# Editing a nanobody against a DUF2190 family protein

The target was a DUF2190 family protein from Stomatobaculum longum.

Target sequence: MTAMYEMRGEALDYKNETSADIKAGDIVTLGNKRIAVAGSDIDKNEVGAVHVTGVFAMPKKTASDVIAMGVPLFWDATGIALSGTVEAGYAAAASKAGELTVKVKLVG

Starting nanobody sequence: EVQLVESGGGLVQPGGSLRLSCAASGRIDSNGSMGWYRQAPGKGRELVAGILWKYGKTGYADSVKGRFTISRDNAKNTLYLQMNSLRPEDTAVYYCAFANRLLSKFLESNMDYWGQGTLVTVSS

Here is the predicted structure of the unmutated complex.
């Protein structure tokens, strides 16, 4: 059985099966396992591109978290957390206590 | 283009309260950041409070924590600042500001659009 090259895979097609429109830059989950970032607006029931690689600024769940560069990160419904089941990637730079965001390198 | 219009300023006695509003119009990015800044006479403009519009995450200057609350109404594209337990040192012109990106810190230099300001005077 042989795998065949398809594409570089920096973005994937994503069908919005949620009850709300997705806006460009929104964080979406793939199978409750990992996140991607919408590359464009994706109306309900439409297909659009989502980024699965790259570095994105994302909100921290807890602003007081101190995050060192390289630390594994998780998405927890409302923000980036230091633990969880939905993988976000890892910190592309440190984020100090009181900073509202962390730069997340998606693993793709 | 984004336009910001502040309102709600006025004269209030120490210990009193005011609620400021900032109506935003134009091309508002939901991944934007908004904030309240103030400038007392003869001083630089300083951050009061900021909010990540989509996510509702907030930050406050130490001098106002526990007394002021920033909030927003997504349906009305309106930012609010509830100011309680006002003190004479809160006297300033208060400005609303908007940036078309997610900010980790609400530095004045990172803001793209500014309102005209509304005067708050706290005096006996």
């Amino acid at each position: 059985m042989t795998a065949m090259y398809e594409m570089r895979g920096e973005a994937l097609d994503y069908k919005n099966e949620t009850s709300a429109d997705i806006k460009a830059g929104d964080i979406v989950t793939l199978g409750n396992k990992r996140i991607a970032v919408a590359g464009s607006d994706i109306d309900k029931n439409e297909v659009g591109a989502v980024h699965v690689t790259g570095v994105f600024a994302m909100p921290k769940k807890t602003a007081s978290d101190v995050i060192a560069m390289g630390v594994p990160l998780f998405w927890d419904a409302t923000g980036i957390a230091l633990s969880g089941t939905v993988e976000a990637g890892y910190a592309a730079a440190a984020s100090k206590a009181g900073e509202l965001t962390v730069k997340v390198k998606l693993v793709g | 283009e984004v336009q910001l219009v502040e309102s709600g300023g006025g004269l209030v006695q120490p210990g009193g309260s005011l609620r400021l509003s900032c109506a935003a119009s134009g091309r508002i990015d939901s991944n934007g950041s908004m904030g309240w800044y103030r400038q007392a006479p003869g001083k630089g403009r300083e951050l009061v409070a900021g909010i990540l519009w989509k996510y509702g995450k907030t930050g406050y200057a130490d001098s106002v924590k526990g007394r002021f609350t920033i909030s927003r109404d997504n349906a009305k594209n309106t930012l609010y600042l509830q100011m309680n337990s006002l003190r004479p040192e809160d006297t300033a012109v208060y400005y609303c500001a908007f940036a078309n990106r997610l900010l980790s810190k609400f530095l004045e230099s990172n803001m793209d659009y500014w309102g005209q300001g509304t005067l708050v005077t706290v005096s006996s």

All structures and binding outcomes described here were predicted by computation, and none was measured.

Design 1. The edit K57Q changed a lysine in the binder's CDR2 loop that hydrogen-bonded to the backbone of target Lys61. Predicted binding was improved, and this design became the incumbent, the basis for further edits. Gln57 bonded instead to the backbones of target Lys60 and Thr78. Binder Tyr55 shifted its packing from target Pro59 to Thr78, and binder Asn31 gained a hydrogen bond to target Asp26. A neutral amide, able to both donate and accept hydrogen bonds, probably suited this stretch of backbone better than a charged amine.

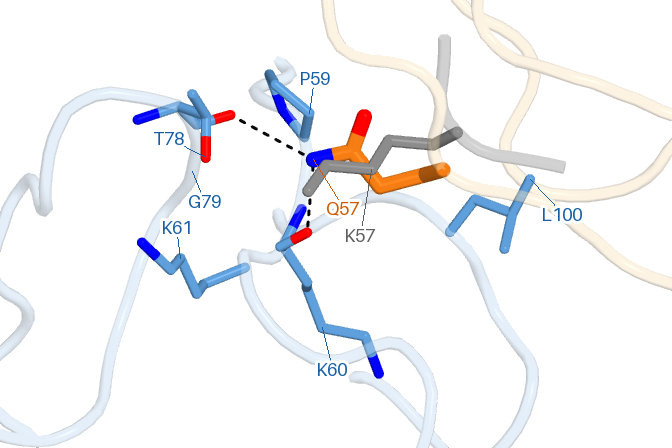
K57Q, with the old side chain in gray, the new one in orange, and target residues including Lys60, Lys61 and Thr78 in blue. Dashes in these pictures mark polar contacts in a single prediction; the text goes by what most predictions agree on, which may be fewer bonds.

Design 2. In CDR3, L103F replaced a leucine that only grazed target Leu100 and Thr101. The design was predicted to bind more weakly and was set aside. Phe103 made no closer contact. Neighboring Ser104 lost its side-chain bond to the backbone of target Leu100 and moved its packing from Thr101 to Glu99, while the bond to target Asp26 passed from binder Asn31 to Ser30. The ring may have disturbed the loop without contributing anything itself.

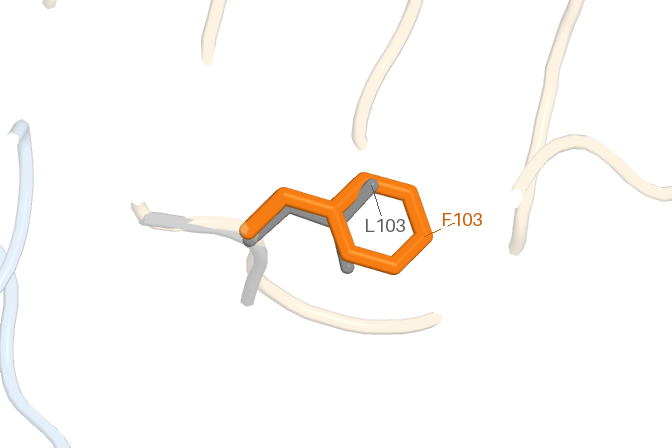
L103F, with no target residue near enough to be drawn.

Design 3. T58W put tryptophan in place of a CDR2 threonine at the fringe of target Ala63 and Leu100. Predicted binding was greatly reduced, so Thr58 stayed. The tryptophan remained just as peripheral, and binder Tyr55 regained its packing against target Pro59. These contacts did not explain the loss.

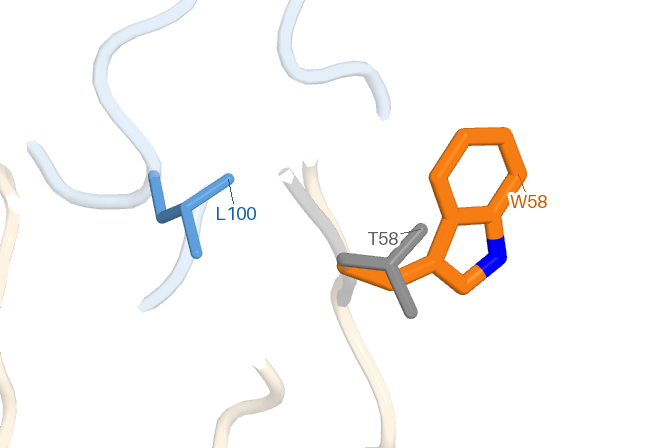
T58W beside target Leu100.

Design 4. Binder Leu52, in CDR2, rested against target Pro59 and Leu100, and L52I exchanged it for its isomer. By the model, this design was much less likely to bind than the incumbent. Ile52 held on to Leu100 but lost Pro59, although binder Tyr55 picked up packing on target Pro59 and binder Gln57 on target Leu100. Since the isomers are similarly hydrophobic, shape was the likely cause: isoleucine branches closer to the backbone.

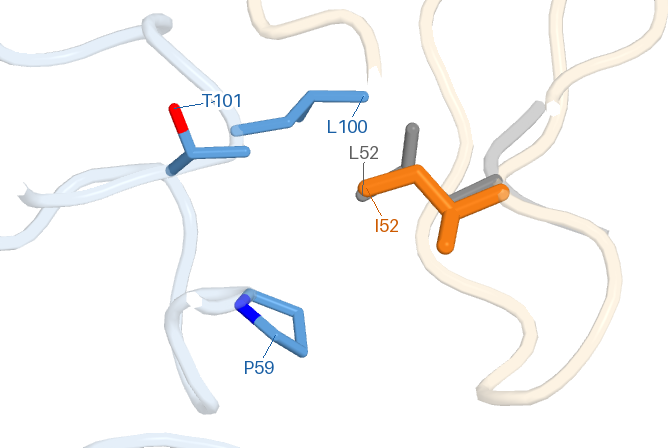
L52I with target Pro59, Leu100 and Thr101.

Design 5. L52Y substituted an aromatic ring for the same leucine over target Pro59 and Leu100. The edit was predicted to impair binding severely and was dropped. The variant could not be placed reliably on the target, leaving no contacts to interpret. Tyrosine may have been too large for a site that fitted leucine closely.

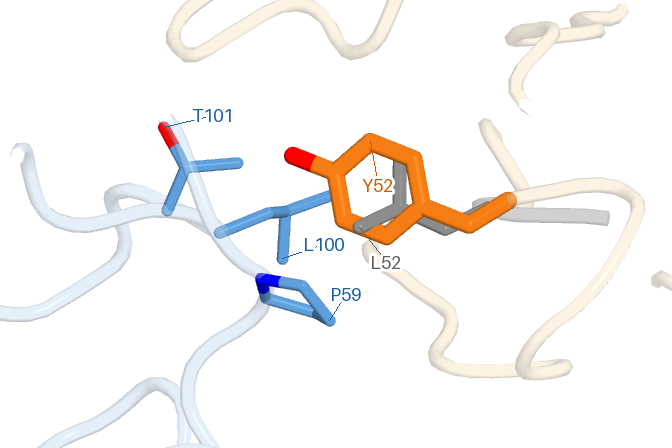
L52Y, shown with target Pro59, Leu100 and Thr101.

Design 6. Two CDR3 edits, L102R and N110D, were made together. Binder Leu102 lay against target Met58, whereas Asn110 had no persistent contact with the target. The pair was predicted to bind more tightly, and both edits entered the incumbent. Arg102 hydrogen-bonded to the backbones of target Gly25 and Ala57 and leaned on Pro59, while Asp110 remained unengaged. Binder Tyr55 added packing and a backbone-directed hydrogen bond at target Ile27, binder Asn31 settled against target Gly25, and binder Ser104 stopped packing on target Thr101. Arginine is well suited to reaching backbone carbonyls, but neither edit was tested alone, so neither could take the credit.

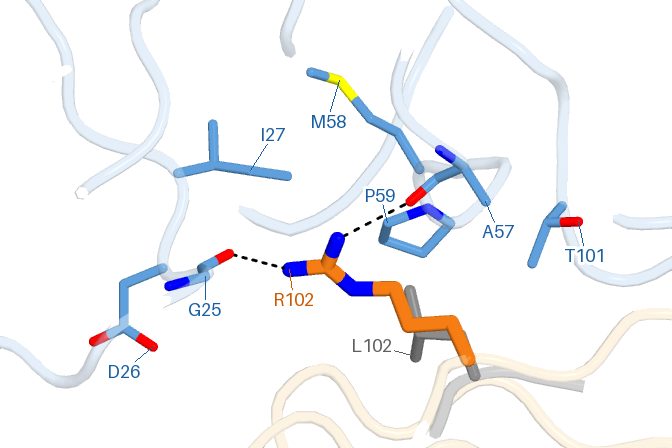
L102R among target residues including Gly25, Ala57, Met58 and Pro59.

Design 7. S30N enlarged a CDR1 serine that brushed target Lys23 and Asp26. The result was far inferior to the incumbent by the computed score. Asn30 touched the same residues just as lightly, and the contacts offered no reason for so large an effect.

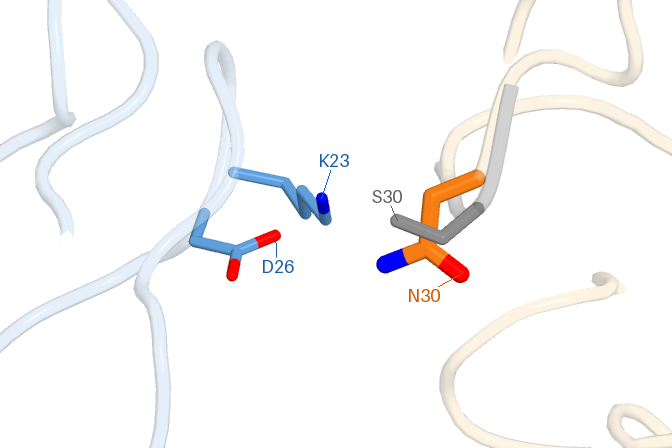
S30N near target Lys23 and Asp26.

Design 8. N31K altered the adjacent CDR1 residue, an asparagine that sat against target Gly25 and hydrogen-bonded to Asp26 and the backbone of Ala24. Predicted binding fell sharply, and Asn31 was retained. Lys31 found no stable partner, despite the negative charge of Asp26. Binder Ser30 bonded to the backbones of target Ala24 and Asp26, and binder Arg27 formed a salt bridge with target Asp41, but these did not compensate. Lysine was probably too long to reproduce the close fit of the amide.

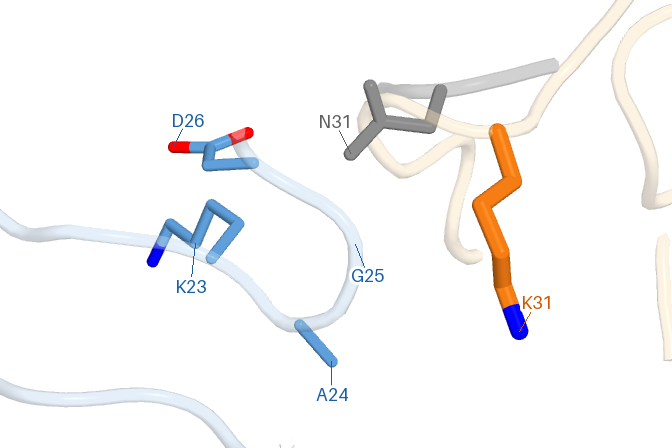
N31K with target Lys23, Ala24, Gly25 and Asp26.

Design 9. N31Y was combined with S104I. Binder Asn31 engaged target Ala24 through Asp26. Binder Ser104 paired backbone to backbone with target Leu100, and its hydroxyl bonded to the Thr101 side chain and the backbones of both residues. The model judged the design far less likely to bind, and neither edit was kept. No dependable arrangement of the complex emerged. Either bulky replacement could have disrupted a closely fitted site.

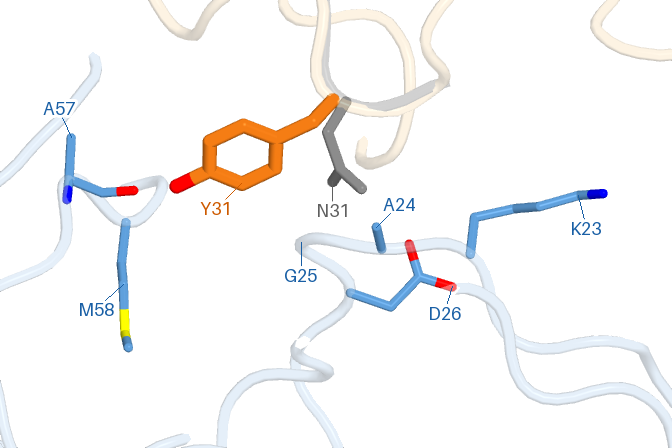
N31Y laid onto the incumbent's pose, with target residues including Ala24, Gly25 and Asp26.

Design 10. F106M traded a CDR3 phenylalanine, packed against target Leu100, for methionine. Predicted binding was essentially unchanged, and the incumbent kept Phe106. Met106 covered the same leucine, which suggested that this contact depended on hydrophobic surface and did not require an aromatic ring.

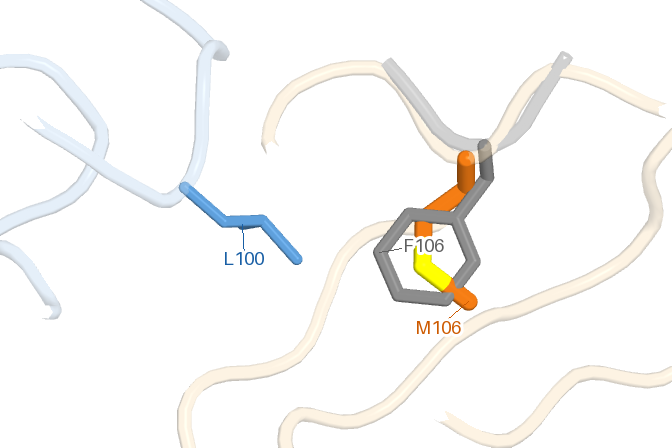
F106M next to target Leu100.

Design 11. T58S removed a methyl group from binder Thr58, which in the incumbent only skimmed target Leu100. Weaker binding was predicted, and the edit was discarded. Ser58 was equally marginal, but binder Tyr55 lost its hold on target Ile27, and binder Ser104 lost its backbone pairing with target Leu100. With both a larger and a smaller residue disfavored, threonine may have served mainly to support the binder's local conformation.

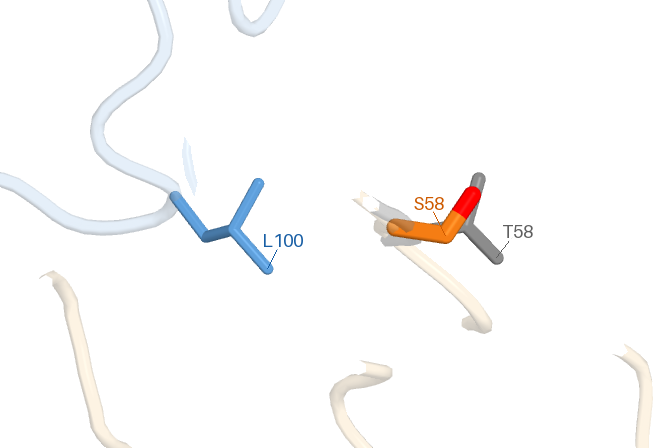
T58S beside target Leu100.

Design 12. R102L restored the starting leucine, and L107P accompanied it in CDR3. Binder Arg102 bonded to the backbones of target Gly25 and Ala57 and touched Pro59, while binder Leu107 had no lasting contact. The design was about level with the incumbent by the computed score and did not replace it. Leu102 packed against target Ala57, Met58 and Thr101, and Pro107 found no steady partner. Binder Ser104 packed on target Thr101 again, but the contacts of binder Asn31 with target Gly25 and binder Tyr55 with target Ile27 disappeared. Nonpolar packing may have offset the lost hydrogen bonds, or Pro107 or the retained Asp110 may have helped indirectly.

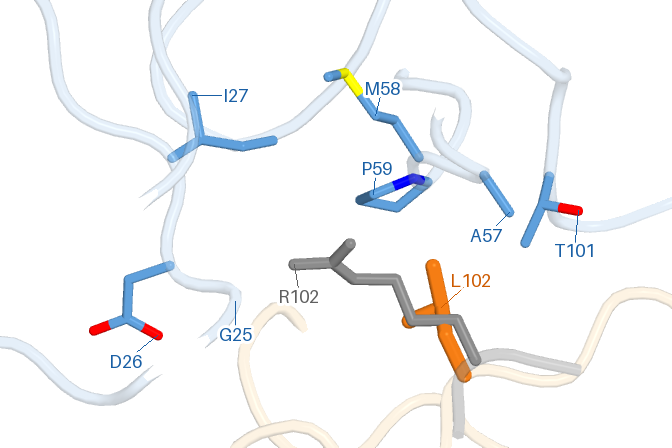
R102L among target residues including Gly25, Ala57, Met58 and Thr101.

Design 13. N31R placed arginine where the binder's asparagine engaged target Ala24, Gly25 and Asp26. This design was predicted to bind much more weakly than the incumbent. Arg31 kept only the packing against Gly25. Binder Ser30 took up a bond to target Asp26, and binder Ser104 lost its backbone pairing with target Leu100. As with lysine, a long cation seemed a poor substitute for a short, well-placed amide.

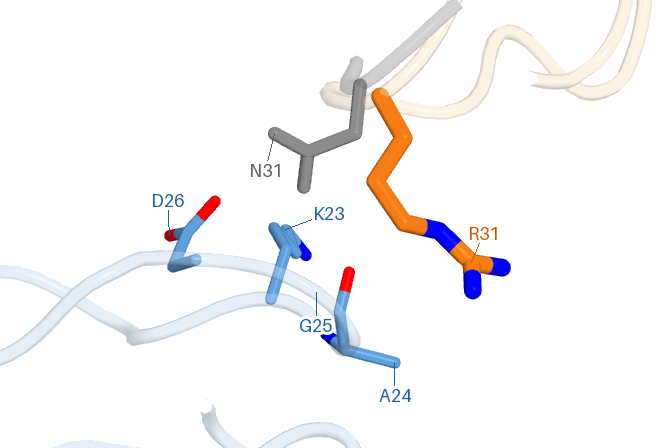
N31R with target Lys23, Ala24, Gly25 and Asp26.

Design 14. Q57N and S104M were applied together. Binder Gln57 packed against target Pro59, Lys60 and Leu100 and bonded to the backbones of Lys60 and Thr78, while binder Ser104 bonded to target Leu100 and Thr101. Predicted binding was greatly reduced, and both edits were abandoned. Asn57 retained only the bond to Lys60. Met104 preserved the backbone pairing with Leu100 and lay against target Glu99 but lacked the hydroxyl's bonds, and binder Leu52 gained contact with target Thr101. Shorter reach at 57, added bulk at 104, or both could have been responsible.

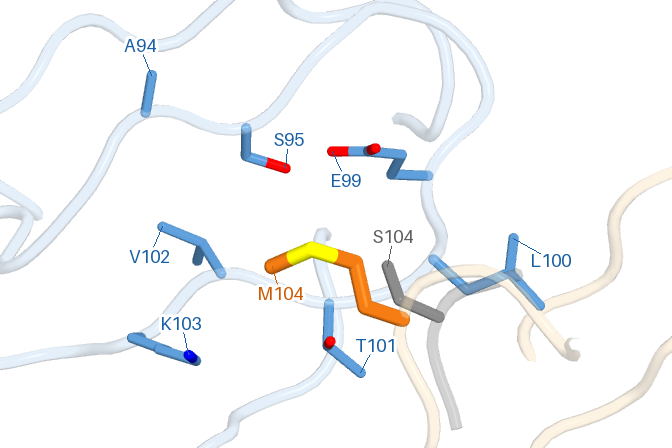
S104M with target residues including Glu99, Leu100 and Thr101.

Design 15. S104R changed only the binder serine that bonded to target Leu100 and Thr101. By the model, binding became much less likely, and the incumbent stood. Arg104 packed against target Glu99 and formed a salt bridge with it, but all of the serine's hydrogen bonds were gone, including the backbone pairing. The large side chain probably kept the backbones apart, at a cost that the charge pair could not repay.

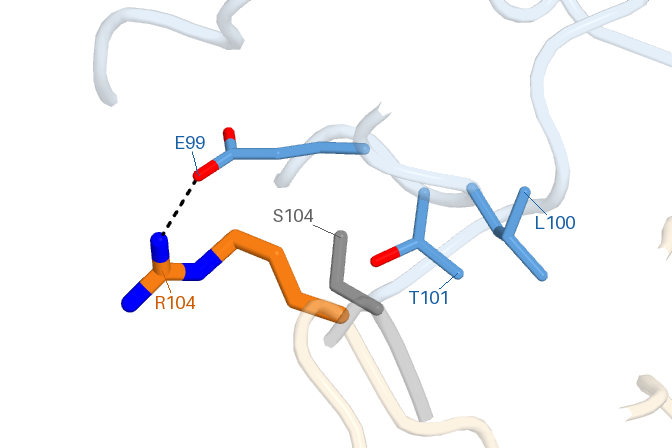
S104R with target Glu99, Leu100 and Thr101.

Design 16. G59F added a ring at a CDR2 glycine that scarcely reached target Leu100. The edit was predicted to impair binding and was not adopted. Phe59 did pack against Leu100, so the contacts alone did not account for the result. The binder may have needed glycine's small size or backbone freedom here.

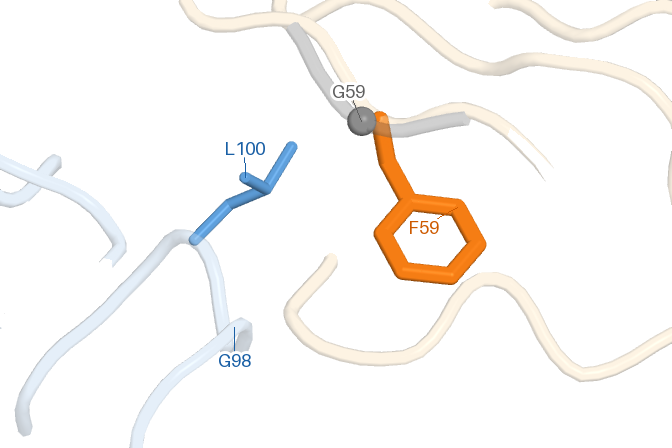
G59F near target Gly98 and Leu100.

Design 17. R102F and L103W introduced adjacent aromatic residues into CDR3. Binder Arg102 engaged target Gly25, Ala57 and Pro59, and binder Leu103 lightly touched target Leu100 and Thr101. The computed score rated this design far inferior to the incumbent. Its position on the target was too uncertain for contacts to be assigned. Crowding was plausible, given the earlier result for phenylalanine at 103, but the effects of the two edits could not be separated.

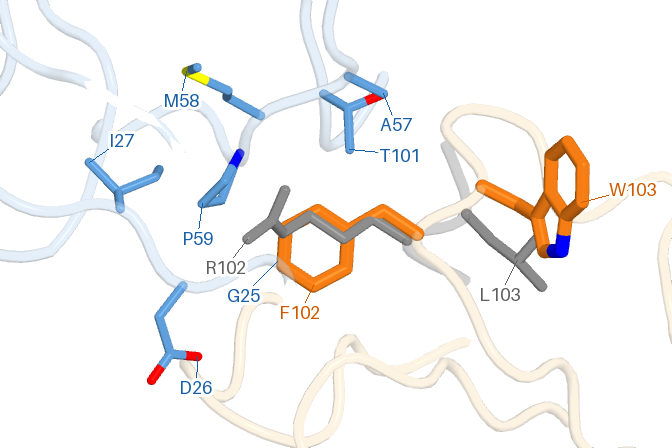
R102F and L103W with target residues including Gly25, Ala57, Pro59 and Thr101.

Design 18. S104A removed the hydroxyl through which binder Ser104 bonded to the side chain of target Thr101 and the backbones of Leu100 and Thr101. Predicted binding was improved, and the design became the incumbent. Ala104 kept the backbone pairing with Leu100, bonded to Thr101 through its own backbone, and packed against target Glu99. The hydroxyl thus appeared dispensable. What probably mattered was a side chain small enough to let the backbones approach closely, consistent with the results for designs carrying isoleucine, methionine or arginine here.

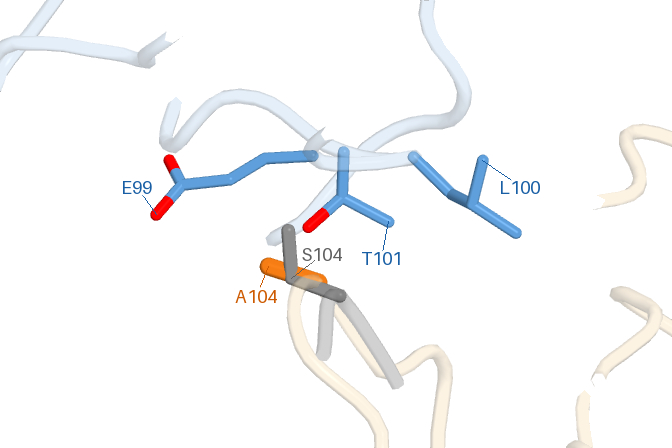
S104A with target Glu99, Leu100 and Thr101.

Design 19. S30N was paired with L103T. Both original residues made only glancing contacts, binder Ser30 with target Lys23 and Asp26, and binder Leu103 with target Leu100 and Thr101. Much weaker binding was predicted, and neither edit was carried forward. Asn30 grazed only Lys23, and Thr103 stayed peripheral. Binder Lys54 no longer packed against target Asp26 and binder Tyr55 released target Ile27, although binder Arg102 gained contact with target Met58. S30N had been strongly disfavored alone and might have sufficed, leaving the role of L103T unresolved.

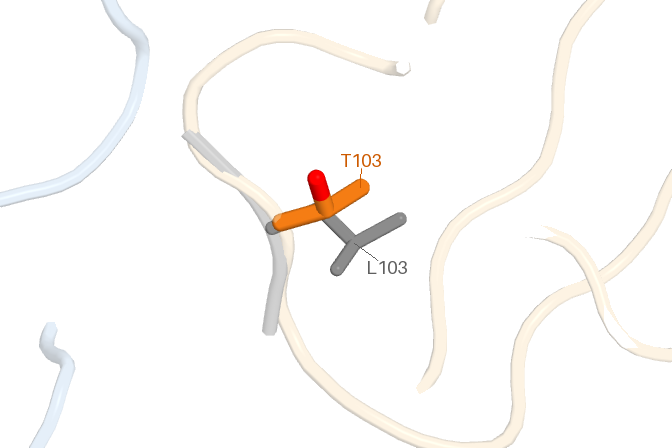
L103T, with no target residue close enough to be shown.

The best design overall was design 18, which carried K57Q, L102R, S104A and N110D. It was predicted to bind far more tightly than the starting nanobody, and its interface was modelled with confidence.

Final nanobody sequence: EVQLVESGGGLVQPGGSLRLSCAASGRIDSNGSMGWYRQAPGKGRELVAGILWKYGQTGYADSVKGRFTISRDNAKNTLYLQMNSLRPEDTAVYYCAFANRRLAKFLESDMDYWGQGTLVTVSS

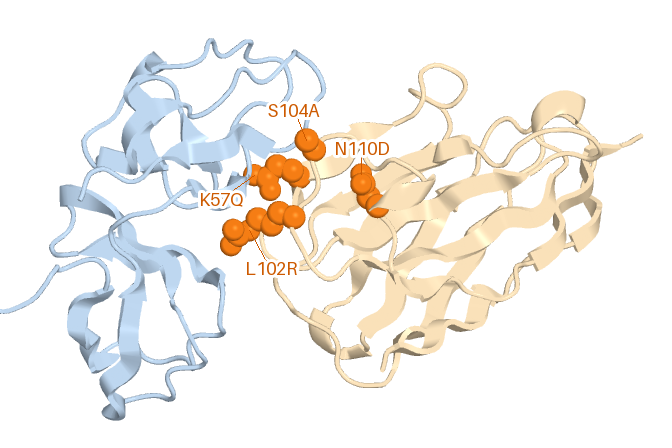
The final complex, with the target in pale blue, the binder in pale orange, and the side chains that differ from the start as orange spheres.

The predictions favored a binder that hydrogen-bonded to the target's exposed backbone while covering the hydrophobic surface of target Pro59 and Leu100. In CDR1, this meant asparagine at 31, fitted against target Ala24 through Asp26. In CDR2, it meant leucine at 52 over the hydrophobic surface and glutamine at 57 reaching the backbones of target Lys60 and Thr78. Binder Lys54 supplied a salt bridge to target Asp26, and binder Tyr55 contacted target Ile27, Pro59, Trp75 and Thr78, though neither was tested by editing.

In CDR3, the model favored a small residue at 104, preferably alanine, paired with the backbone of target Leu100. Binder Lys105 lay against target Glu99, and either phenylalanine or methionine served at 106. Arginine at 102 bridged target Gly25 and Ala57, but its benefit was never separated from that of binder Asp110, and leucine did about as well when accompanied by Pro107.

The predictions argued against long cations at binder positions 31 and 104, even beside acidic target residues, and against reshaping Leu52. They also favored leaving binder Ser30, Thr58, Gly59 and Leu103 alone: these residues hardly touched the target, yet every design that changed one was predicted to bind more weakly.